# Shaping an antibody against the carrier domain of AMT1

A phenylalanine on a helix is the only aromatic residue in this site on the carrier domain of AM-toxin synthetase AMT1, from *Alternaria alternata*. Around it lie aliphatic side chains, glutamines and scattered charges. The binder was an antibody Fv, made of paired heavy-chain and light-chain variable domains. Nothing was measured in a lab: the structures were computed, and each edit's effect was judged from the predicted interface.

Target sequence: APDSVIARQLQGIWAQVLHVDPLAIGMDDSFFALGGDSIAAIRLVREARQTFSIGLTVADIFSFPSLGALAAIAKVIP

Starting design: VH: EVQLVESGGGLVQPGGSLRLSCAASGFTIRNYEISWVRQAPGKGLEWVASIITKVGITDYADSVKGRFTISADTSKNTAYLQMNSLRAEDTAVYYCARLNYKLFAFDLWGQGTLVTVSS VL: DIQMTQSPSSLSASVGDRVTITCRASQDIDNLLAWYQQKPGKAPKLLIYSASNLQSGVPSRFSGSGSGTDFTLTISSLQPEDFATYYCQQFDYFPLTFGQGTKVEIK

Predicted complex (target, then binder):
Amino acid sequence: APDSVIARQLQGIWAQVLHVDPLAIGMDDSFFALGGDSIAAIRLVREARQTFSIGLTVADIFSFPSLGALAAIAKVIP
Amino acid sequence: EVQLVESGGGLVQPGGSLRLSCAASGFTIRNYEISWVRQAPGKGLEWVASIITKVGITDYADSVKGRFTISADTSKNTAYLQMNSLRAEDTAVYYCARLNYKLFAFDLWGQGTLVTVSS
Amino acid sequence: DIQMTQSPSSLSASVGDRVTITCRASQDIDNLLAWYQQKPGKAPKLLIYSASNLQSGVPSRFSGSGSGTDFTLTISSLQPEDFATYYCQQFDYFPLTFGQGTKVEIK
């Protein structure tokens, strides 16, 4: 189960964007394997910034597609 | 004026239940994470539970898992802590606190509500 | 779990003194650390967020430094209203954890 504060926040965003149960999203799950695409990735980036002040790019999601890997590189922005 | 106000504390016997409320004013809890933090008499601060109100994701300290449930009602702008199977070691002042995502810190705290668990 | 160890547990100081409080995390938490002040009978108050950023409304005599595992709160010239207990807290991983506190008392 996600134990990083940022991973729990991203888990919530993934659930909203992908329309899946957040409890079904594990640290090793791929955004794309769960049905994410480029449009969903753009929505993820927007929601992360607007809701949680987390700075991510679409390129970050492609480079770090698992929940755990993405959470490890995510940063809170001012 | 932004504030959090806790209520619902009191004296309860071991094994009993209480429900704490954390009413917010001056801001919308939907935009924040709400946490409960407790402080036993003469002791330090201990995180108890958190809820990401927008998505409903919750987390609990091991000492309270299975006994406590955090929830939020955004229509009432209020968070709750349902405490079941209370034990003497749960005796504490319970604060609710707001996590500000831009600061990544608890920037607003309520005044606290005392829960005493005693025979 | 990430343990947060504060030093000292208590100290006595005079108005005008420079006070330094340290906080050590049991693992690297980057800069995801906050400092709080708590006066008797009152709720904690945020002083410093992200290890070094001063919260709005907090006097500039308070400052924070550090990253990784070692963090410091400094009060450059202690004032009468600064006699309180100070806590550090990490926000990197659940469970969220606080240091045990540092009580600053009148000498």

Residues are numbered sequentially along each chain, not by an antibody convention. Each variant was made from the best design so far and compared with it.

In the starting model, the heavy-chain CDR-H2 loop lay along a target helix. Its Ile52, Val55 and Ile57 covered the stretch from Arg8 to Gln16, and its Asp59 formed a salt bridge with Arg8. Heavy-chain Tyr101 rested against the target's Gln9 and Phe52, and heavy-chain Phe104 against Val5, Ile6 and Val76. The light chain held the target's N-terminal segment through backbone hydrogen bonds.

## The light-chain edge and the heavy-chain aromatics

Light-chain Leu32→Tyr, in CDR-L1, was predicted to strengthen binding. The leucine had made no lasting contact, whereas the tyrosine lay against the target's Ile6. The longer, flat side chain probably covered hydrophobic surface that leucine could not reach. This edit was carried forward.

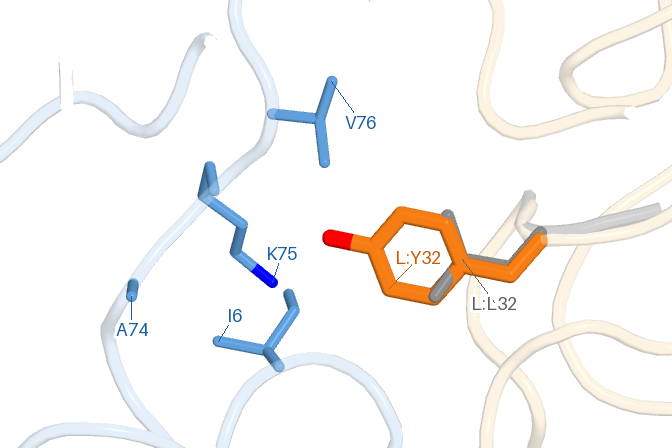
Light-chain Leu32→Tyr, with the old side chain in gray, the new one in orange, and target Ile6, Ala74, Lys75 and Val76 in blue. Here and below, any dashes link polar atoms that lie close in one sampled model; the discussion ignores those that don't recur across predictions.

The next variant combined heavy-chain Ile57→Leu and Tyr101→Ile with light-chain Asp92→Phe, and it was a far poorer predicted binder. The original residues had met, respectively, the target's Gln11 and Pro22, its Gln9 and Phe52, and its Val5 backbone. The variant could not be placed reliably on the target, so neither the new contacts nor the responsible edit could be identified.

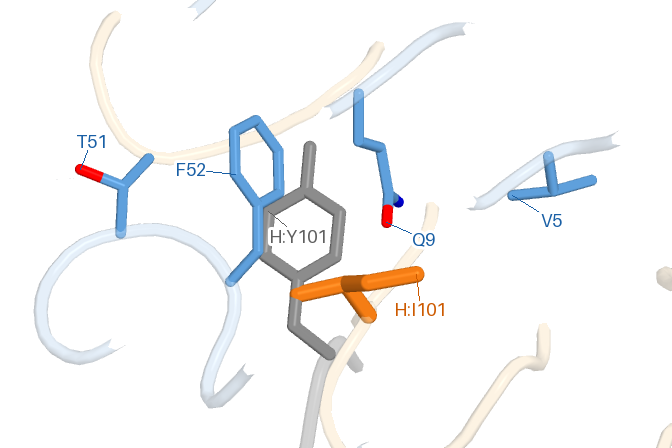
Heavy-chain Tyr101→Ile, with target Val5, Gln9, Thr51 and Phe52.

Light-chain Asp92→Ser, in CDR-L3, scored above the best design so far. Both residues made the same backbone-to-backbone hydrogen bond with the target's Val5. The gain appeared elsewhere, as light-chain Tyr32 formed a hydrogen bond to the backbone of target Val76. A small neutral residue may have let the light chain settle more favorably than the charged aspartate did. The serine was kept alongside Tyr32.

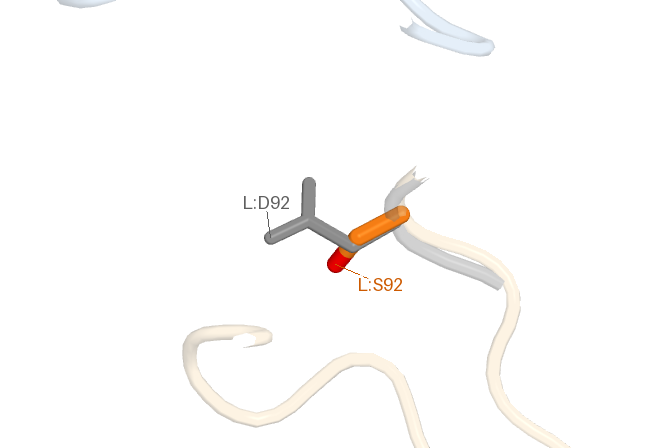
Light-chain Asp92→Ser, with no target residue near enough to be drawn.

Heavy-chain Phe104→Lys, in CDR-H3, was expected to hurt. In the best design so far, the ring lay on the target's Val5 and Val76. Lysine retained only Val76, and light-chain Tyr32 also lost its contact with target Ile6. A thin, charged side chain seemed a poor cover for this aliphatic patch.

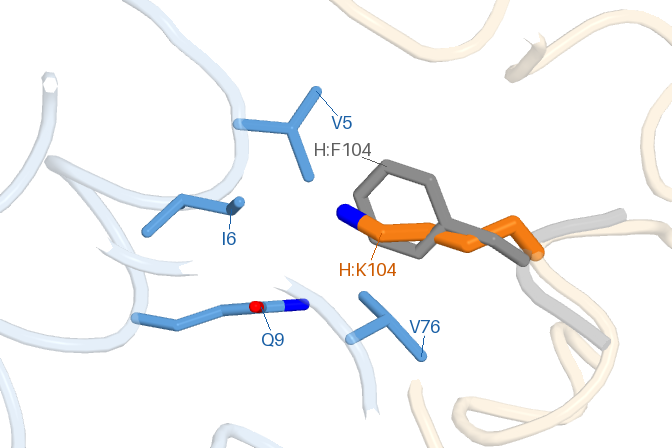
Heavy-chain Phe104→Lys, with target Val5, Ile6, Gln9 and Val76.

## CDR-H2 and CDR-H3 along the target's helices

Together, heavy-chain Lys54→Arg, Val55→Ile and Tyr101→Phe were predicted to weaken binding. Lysine had rested on the target's Thr51, but arginine only grazed Gln16, Glu47 and Thr51. Ile55 kept target Gly12 and lost Gln16, while Phe101 kept Phe52 and lost Gln9. Heavy-chain Ile52 and Ile57 also slipped off the target's Arg8 and Gln11. These conservative edits apparently loosened the fit along the helix, though their separate shares were unknown.

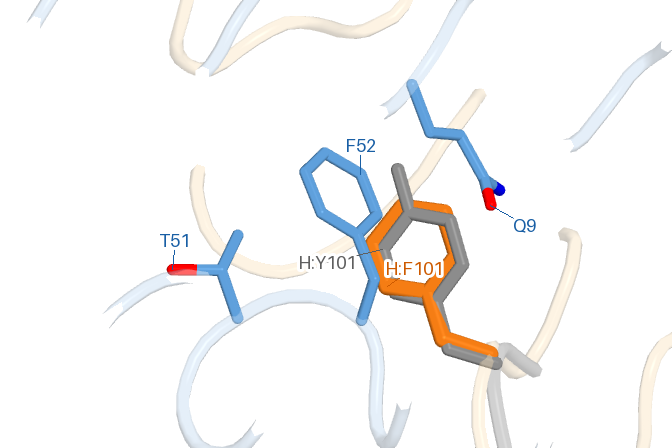
Heavy-chain Tyr101→Phe, with target Gln9, Thr51 and Phe52.

On its own, heavy-chain Ile57→Ser gave a poorer predicted binder. Isoleucine had spanned the target's Gln11 and Pro22, whereas serine merely brushed Gly12, and heavy-chain Ile52 lost target Arg8. Nonpolar bulk here probably both covered the proline ring and steadied the loop.

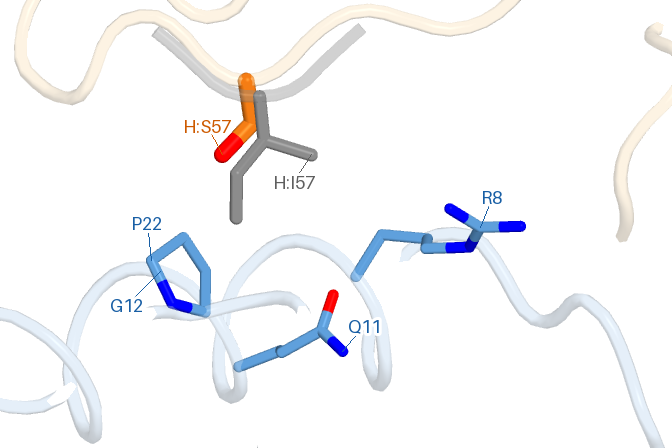
Heavy-chain Ile57→Ser, with target Arg8, Gln11, Gly12 and Pro22.

Heavy-chain Tyr101→Glu was predicted to weaken binding greatly. Tyrosine had packed against the target's Gln9 and Phe52, and with glutamate no dependable arrangement of the complex emerged. Because the edit stood alone, it showed that this position mattered. The likely cost was the loss of a broad ring together with the placement of a charge beside the target's phenylalanine.

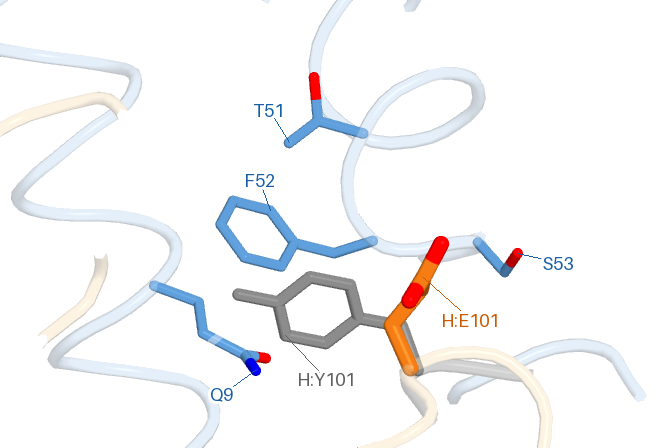
Heavy-chain Tyr101→Glu, with target Gln9, Thr51, Phe52 and Ser53.

The neighboring edit, heavy-chain Lys102→Leu, scored below the best design so far. Lysine had only skimmed the target's Ser53, Val76 and Pro78, while leucine settled against Pro78. The contacts did not explain the decline, and a new hydrophobic contact was evidently no guarantee of improvement.

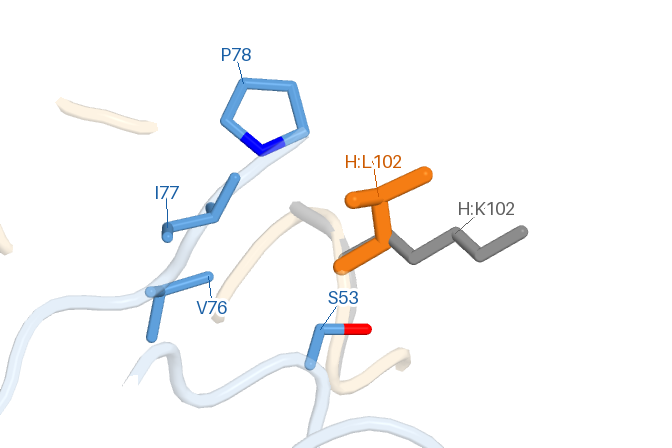
Heavy-chain Lys102→Leu, with target Ser53, Val76, Ile77 and Pro78.

A variant with heavy-chain Lys54→Leu and Ile57→Thr and light-chain Ser92→Met was expected to bind less well. Leu54 added the target's Phe52 to the existing Thr51 contact, and Met92 preserved the backbone bond to Val5. Thr57 held target Pro22 but gave up Gln11. That loss echoed the result with serine at this position, although the combination could not establish it as the cause.

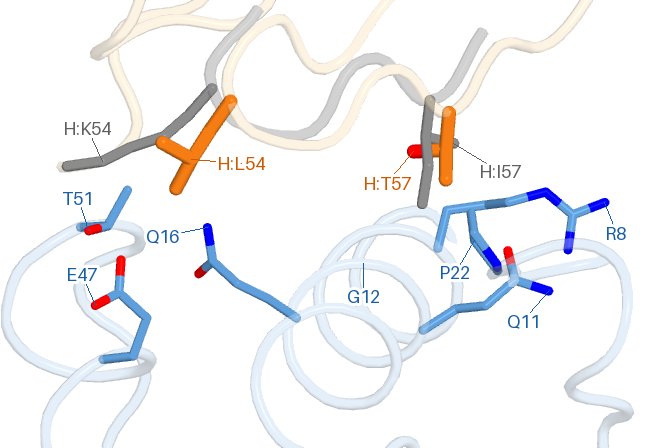
Heavy-chain Lys54→Leu and Ile57→Thr, with target residues including Gln11, Pro22, Glu47 and Thr51.

Heavy-chain Tyr101→Phe and Lys102→Arg, joined by light-chain Ser92→Ala, also made a poorer predicted binder. Phe101 again kept the target's Phe52 without Gln9, Arg102 came to rest on Pro78, and Ala92 retained the backbone bond to Val5. Heavy-chain Lys54 gained a hydrogen bond to target Gln16 involving the backbone. However, heavy-chain Ile52 lost target Arg8, heavy-chain Ile57 lost Gln11, and light-chain Tyr32 lost its bond to Val76. These scattered losses suggested a shift of the whole interface.

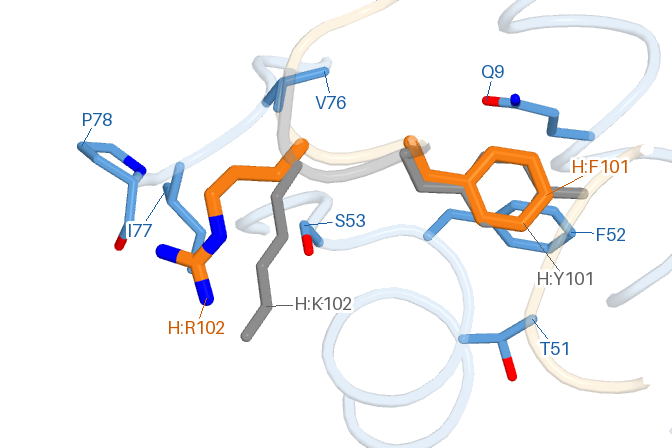
Heavy-chain Tyr101→Phe and Lys102→Arg, with target residues including Gln9, Phe52, Val76 and Pro78.

## Polar contacts and light-chain packing

Heavy-chain Asp59→Leu and Tyr101→Lys, with light-chain Tyr93→Arg, scored far below the best design so far. Leu59 still touched the target's Arg8 but could not form the salt bridge. Lys101 left target Gln9, lay against Thr51 and Phe52, and hydrogen-bonded to the Gln50 backbone. Arg93 kept the tyrosine's contacts with target Asp3 and Ser4 and added a salt bridge to Asp3, while light-chain Tyr32 lost its bond to Val76. The new polar contacts apparently could not repay what had been removed.

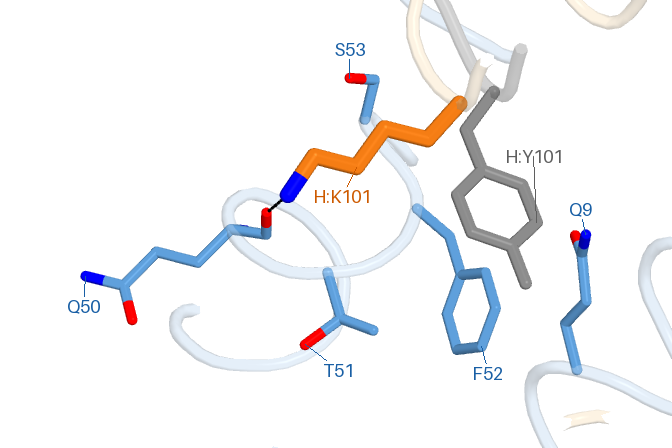
Heavy-chain Tyr101→Lys, with target Gln9, Gln50, Thr51, Phe52 and Ser53.

Light-chain Leu96→Val was expected to hurt binding. Both residues made only glancing contact with the target's Val5, so the contacts offered no explanation. The longer leucine may have helped support the surrounding loops.

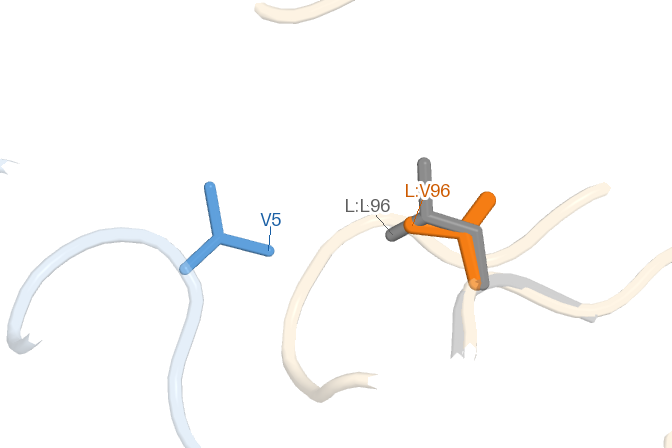
Light-chain Leu96→Val, with target Val5.

Light-chain Tyr32→Phe was predicted to weaken binding. The ring still lay on the target's Ile6 and Val76, but the hydrogen bond to the Val76 backbone disappeared, as did the salt bridge between light-chain Asp30 and target Lys75. Since only a hydroxyl had been removed, that group probably helped fasten CDR-L1 to the target's C-terminal loop.

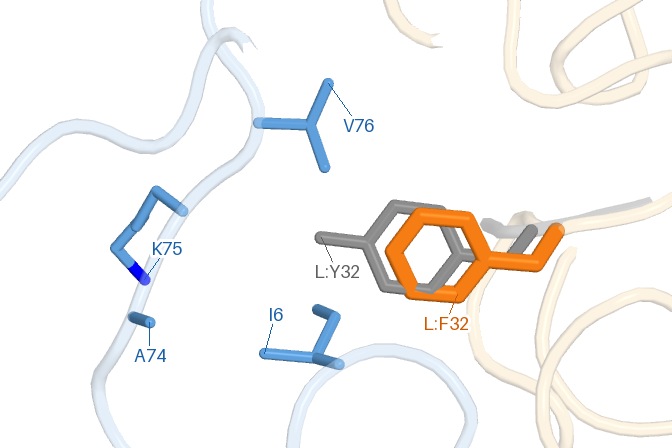
Light-chain Tyr32→Phe, with target Ile6, Ala74, Lys75 and Val76.

## The rim at Thr51 and the surface around Val5

Heavy-chain Arg30→Asn, Lys54→Arg and Tyr101→Phe together produced a much poorer predicted binder. Position 30, in CDR-H1, had no persistent target contact before or after. Arg54 traded the target's Thr51 for a salt bridge with Glu47 and a hydrogen bond to Gln16 involving the backbone. Phe101 kept target Gln9 and Phe52 and added Thr51. These favorable-looking contacts did not account for the large drop. Every variant containing Phe101 had fared worse, but none had tested it alone.

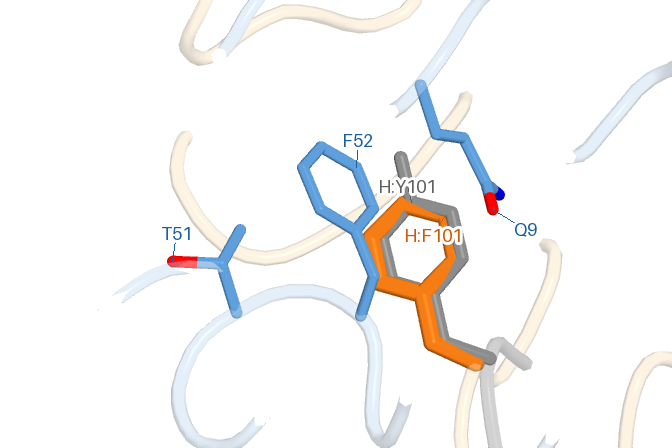
Heavy-chain Tyr101→Phe, with target Gln9, Thr51 and Phe52.

Heavy-chain Lys54→His left predicted binding essentially unchanged and was not adopted. Lysine had leaned on the target's Thr51, and histidine leaned on Phe52 instead. This rim position seemed able to exchange one modest contact for another.

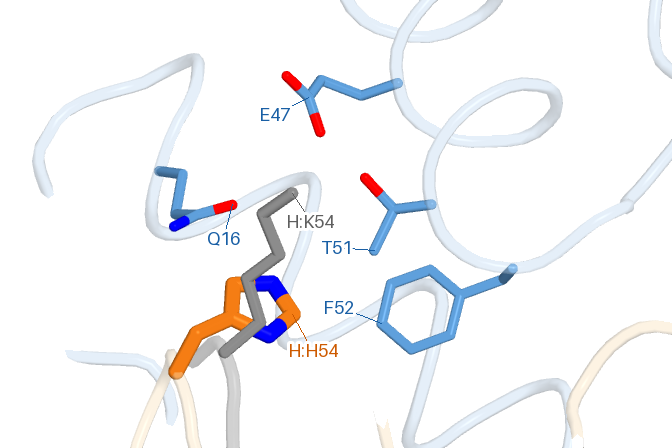
Heavy-chain Lys54→His, with target Gln16, Glu47, Thr51 and Phe52.

Light-chain Ser92→Thr scored about level with the best design so far, and serine stayed. The backbone bond to the target's Val5 persisted. As that bond did not use the side chain, an extra methyl group plausibly made little difference.

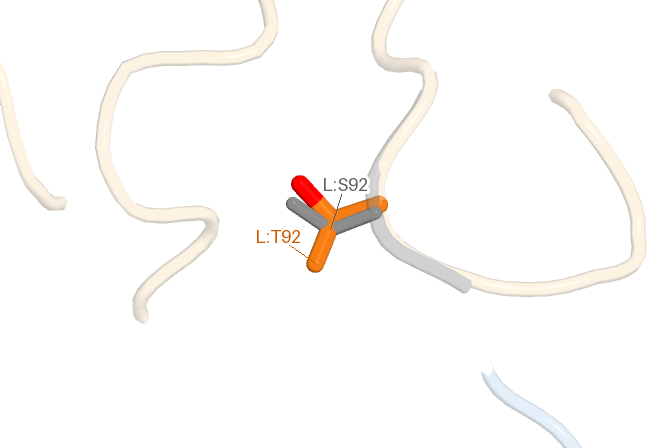
Light-chain Ser92→Thr, with no target residue within drawing range.

Heavy-chain Phe104→Trp was a poorer predicted binder. Tryptophan retained the target's Val5 and Val76 and also reached Ile6, so lost contacts were not the explanation. The larger ring may have been awkward to accommodate. With the lysine result, this suggested that both size and hydrophobicity mattered here.

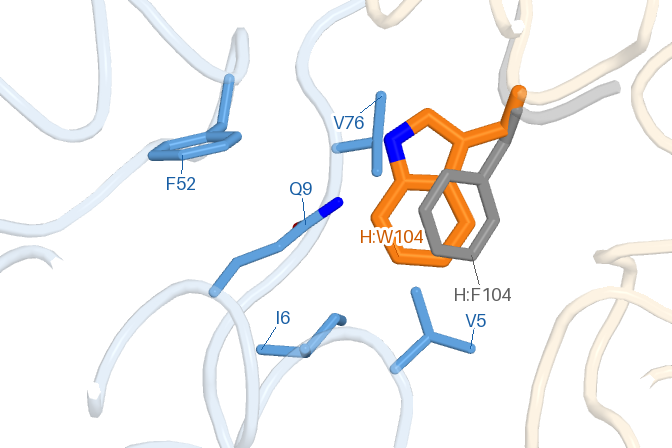
Heavy-chain Phe104→Trp, with target Val5, Ile6, Gln9, Phe52 and Val76.

Heavy-chain Lys54→Arg, combined with light-chain Asn53→Ser and Phe91→Leu, was predicted to strengthen binding. Arg54 rested on the target's Thr51 as lysine had. Light-chain position 53, in CDR-L2, remained without a stable contact, and position 91 still only grazed target Val5. Elsewhere, heavy-chain Phe104 regained target Ile6, while light-chain Tyr93 lost Asp3. A smaller residue at 91 might have let Phe104 sit better, but no edit could be credited individually, and Arg54 had also appeared in two poorer variants. All three edits were carried forward.

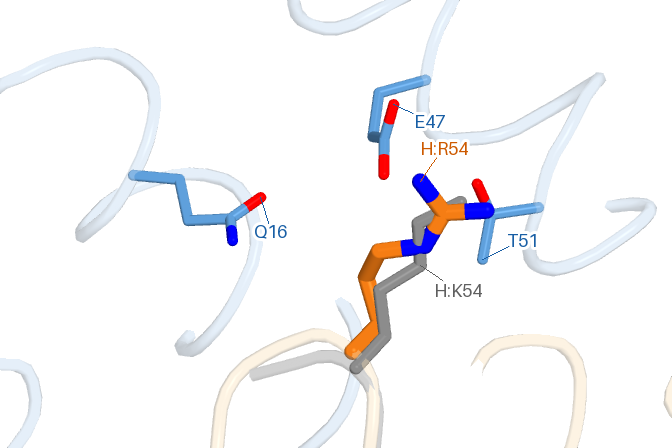
Heavy-chain Lys54→Arg, with target Gln16, Glu47 and Thr51.

## The resulting interface

That variant was the best design overall. It carried heavy-chain Lys54→Arg and light-chain Leu32→Tyr, Asn53→Ser, Phe91→Leu and Asp92→Ser. It was a far better predicted binder than the starting design, and its interface was modelled with confidence.

Final design: VH: EVQLVESGGGLVQPGGSLRLSCAASGFTIRNYEISWVRQAPGKGLEWVASIITRVGITDYADSVKGRFTISADTSKNTAYLQMNSLRAEDTAVYYCARLNYKLFAFDLWGQGTLVTVSS VL: DIQMTQSPSSLSASVGDRVTITCRASQDIDNYLAWYQQKPGKAPKLLIYSASSLQSGVPSRFSGSGSGTDFTLTISSLQPEDFATYYCQQLSYFPLTFGQGTKVEIK

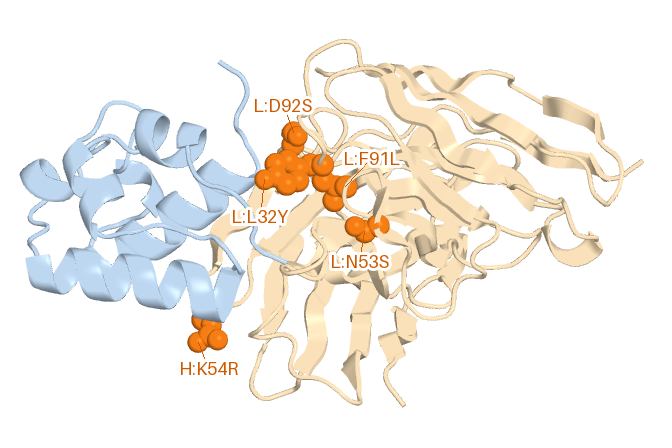
The whole final complex, with the target in pale blue, the binder in pale orange, and side chains that differ from the start as orange spheres.

## What the target wants from a binder

The predictions favored three well-fitted aromatic residues: tyrosine at heavy-chain 101 against the target's Gln9 and Phe52, phenylalanine at heavy-chain 104 on Val5, Ile6 and Val76, and tyrosine at light-chain 32, with its ring on Ile6 and Val76 and its hydroxyl available to the Val76 backbone.

Along the target's helix, they favored isoleucine at heavy-chain 57 over Gln11 and Pro22. The best design also retained heavy-chain Ile52 and Val55, and the salt bridges from heavy-chain Asp59 to target Arg8 and from light-chain Asp30 to target Lys75, though none of these residues was edited alone. Light-chain 92 and 94 held the target's Val5 and Asp3 through the backbone, with serine or threonine preferred at 92. Heavy-chain 54 was more permissive, with lysine, histidine and arginine each found in a well-ranked design.

The predictions argued against a charge at heavy-chain 101 or 104, a larger ring at 104, a small polar residue at 57, and leucine at 102. In the light chain, they disfavored removing the Tyr32 hydroxyl or shortening Leu96. Extra contacts were often not enough, so the favored approach was to add them while keeping the existing aromatic packing and hydrogen bonds in place.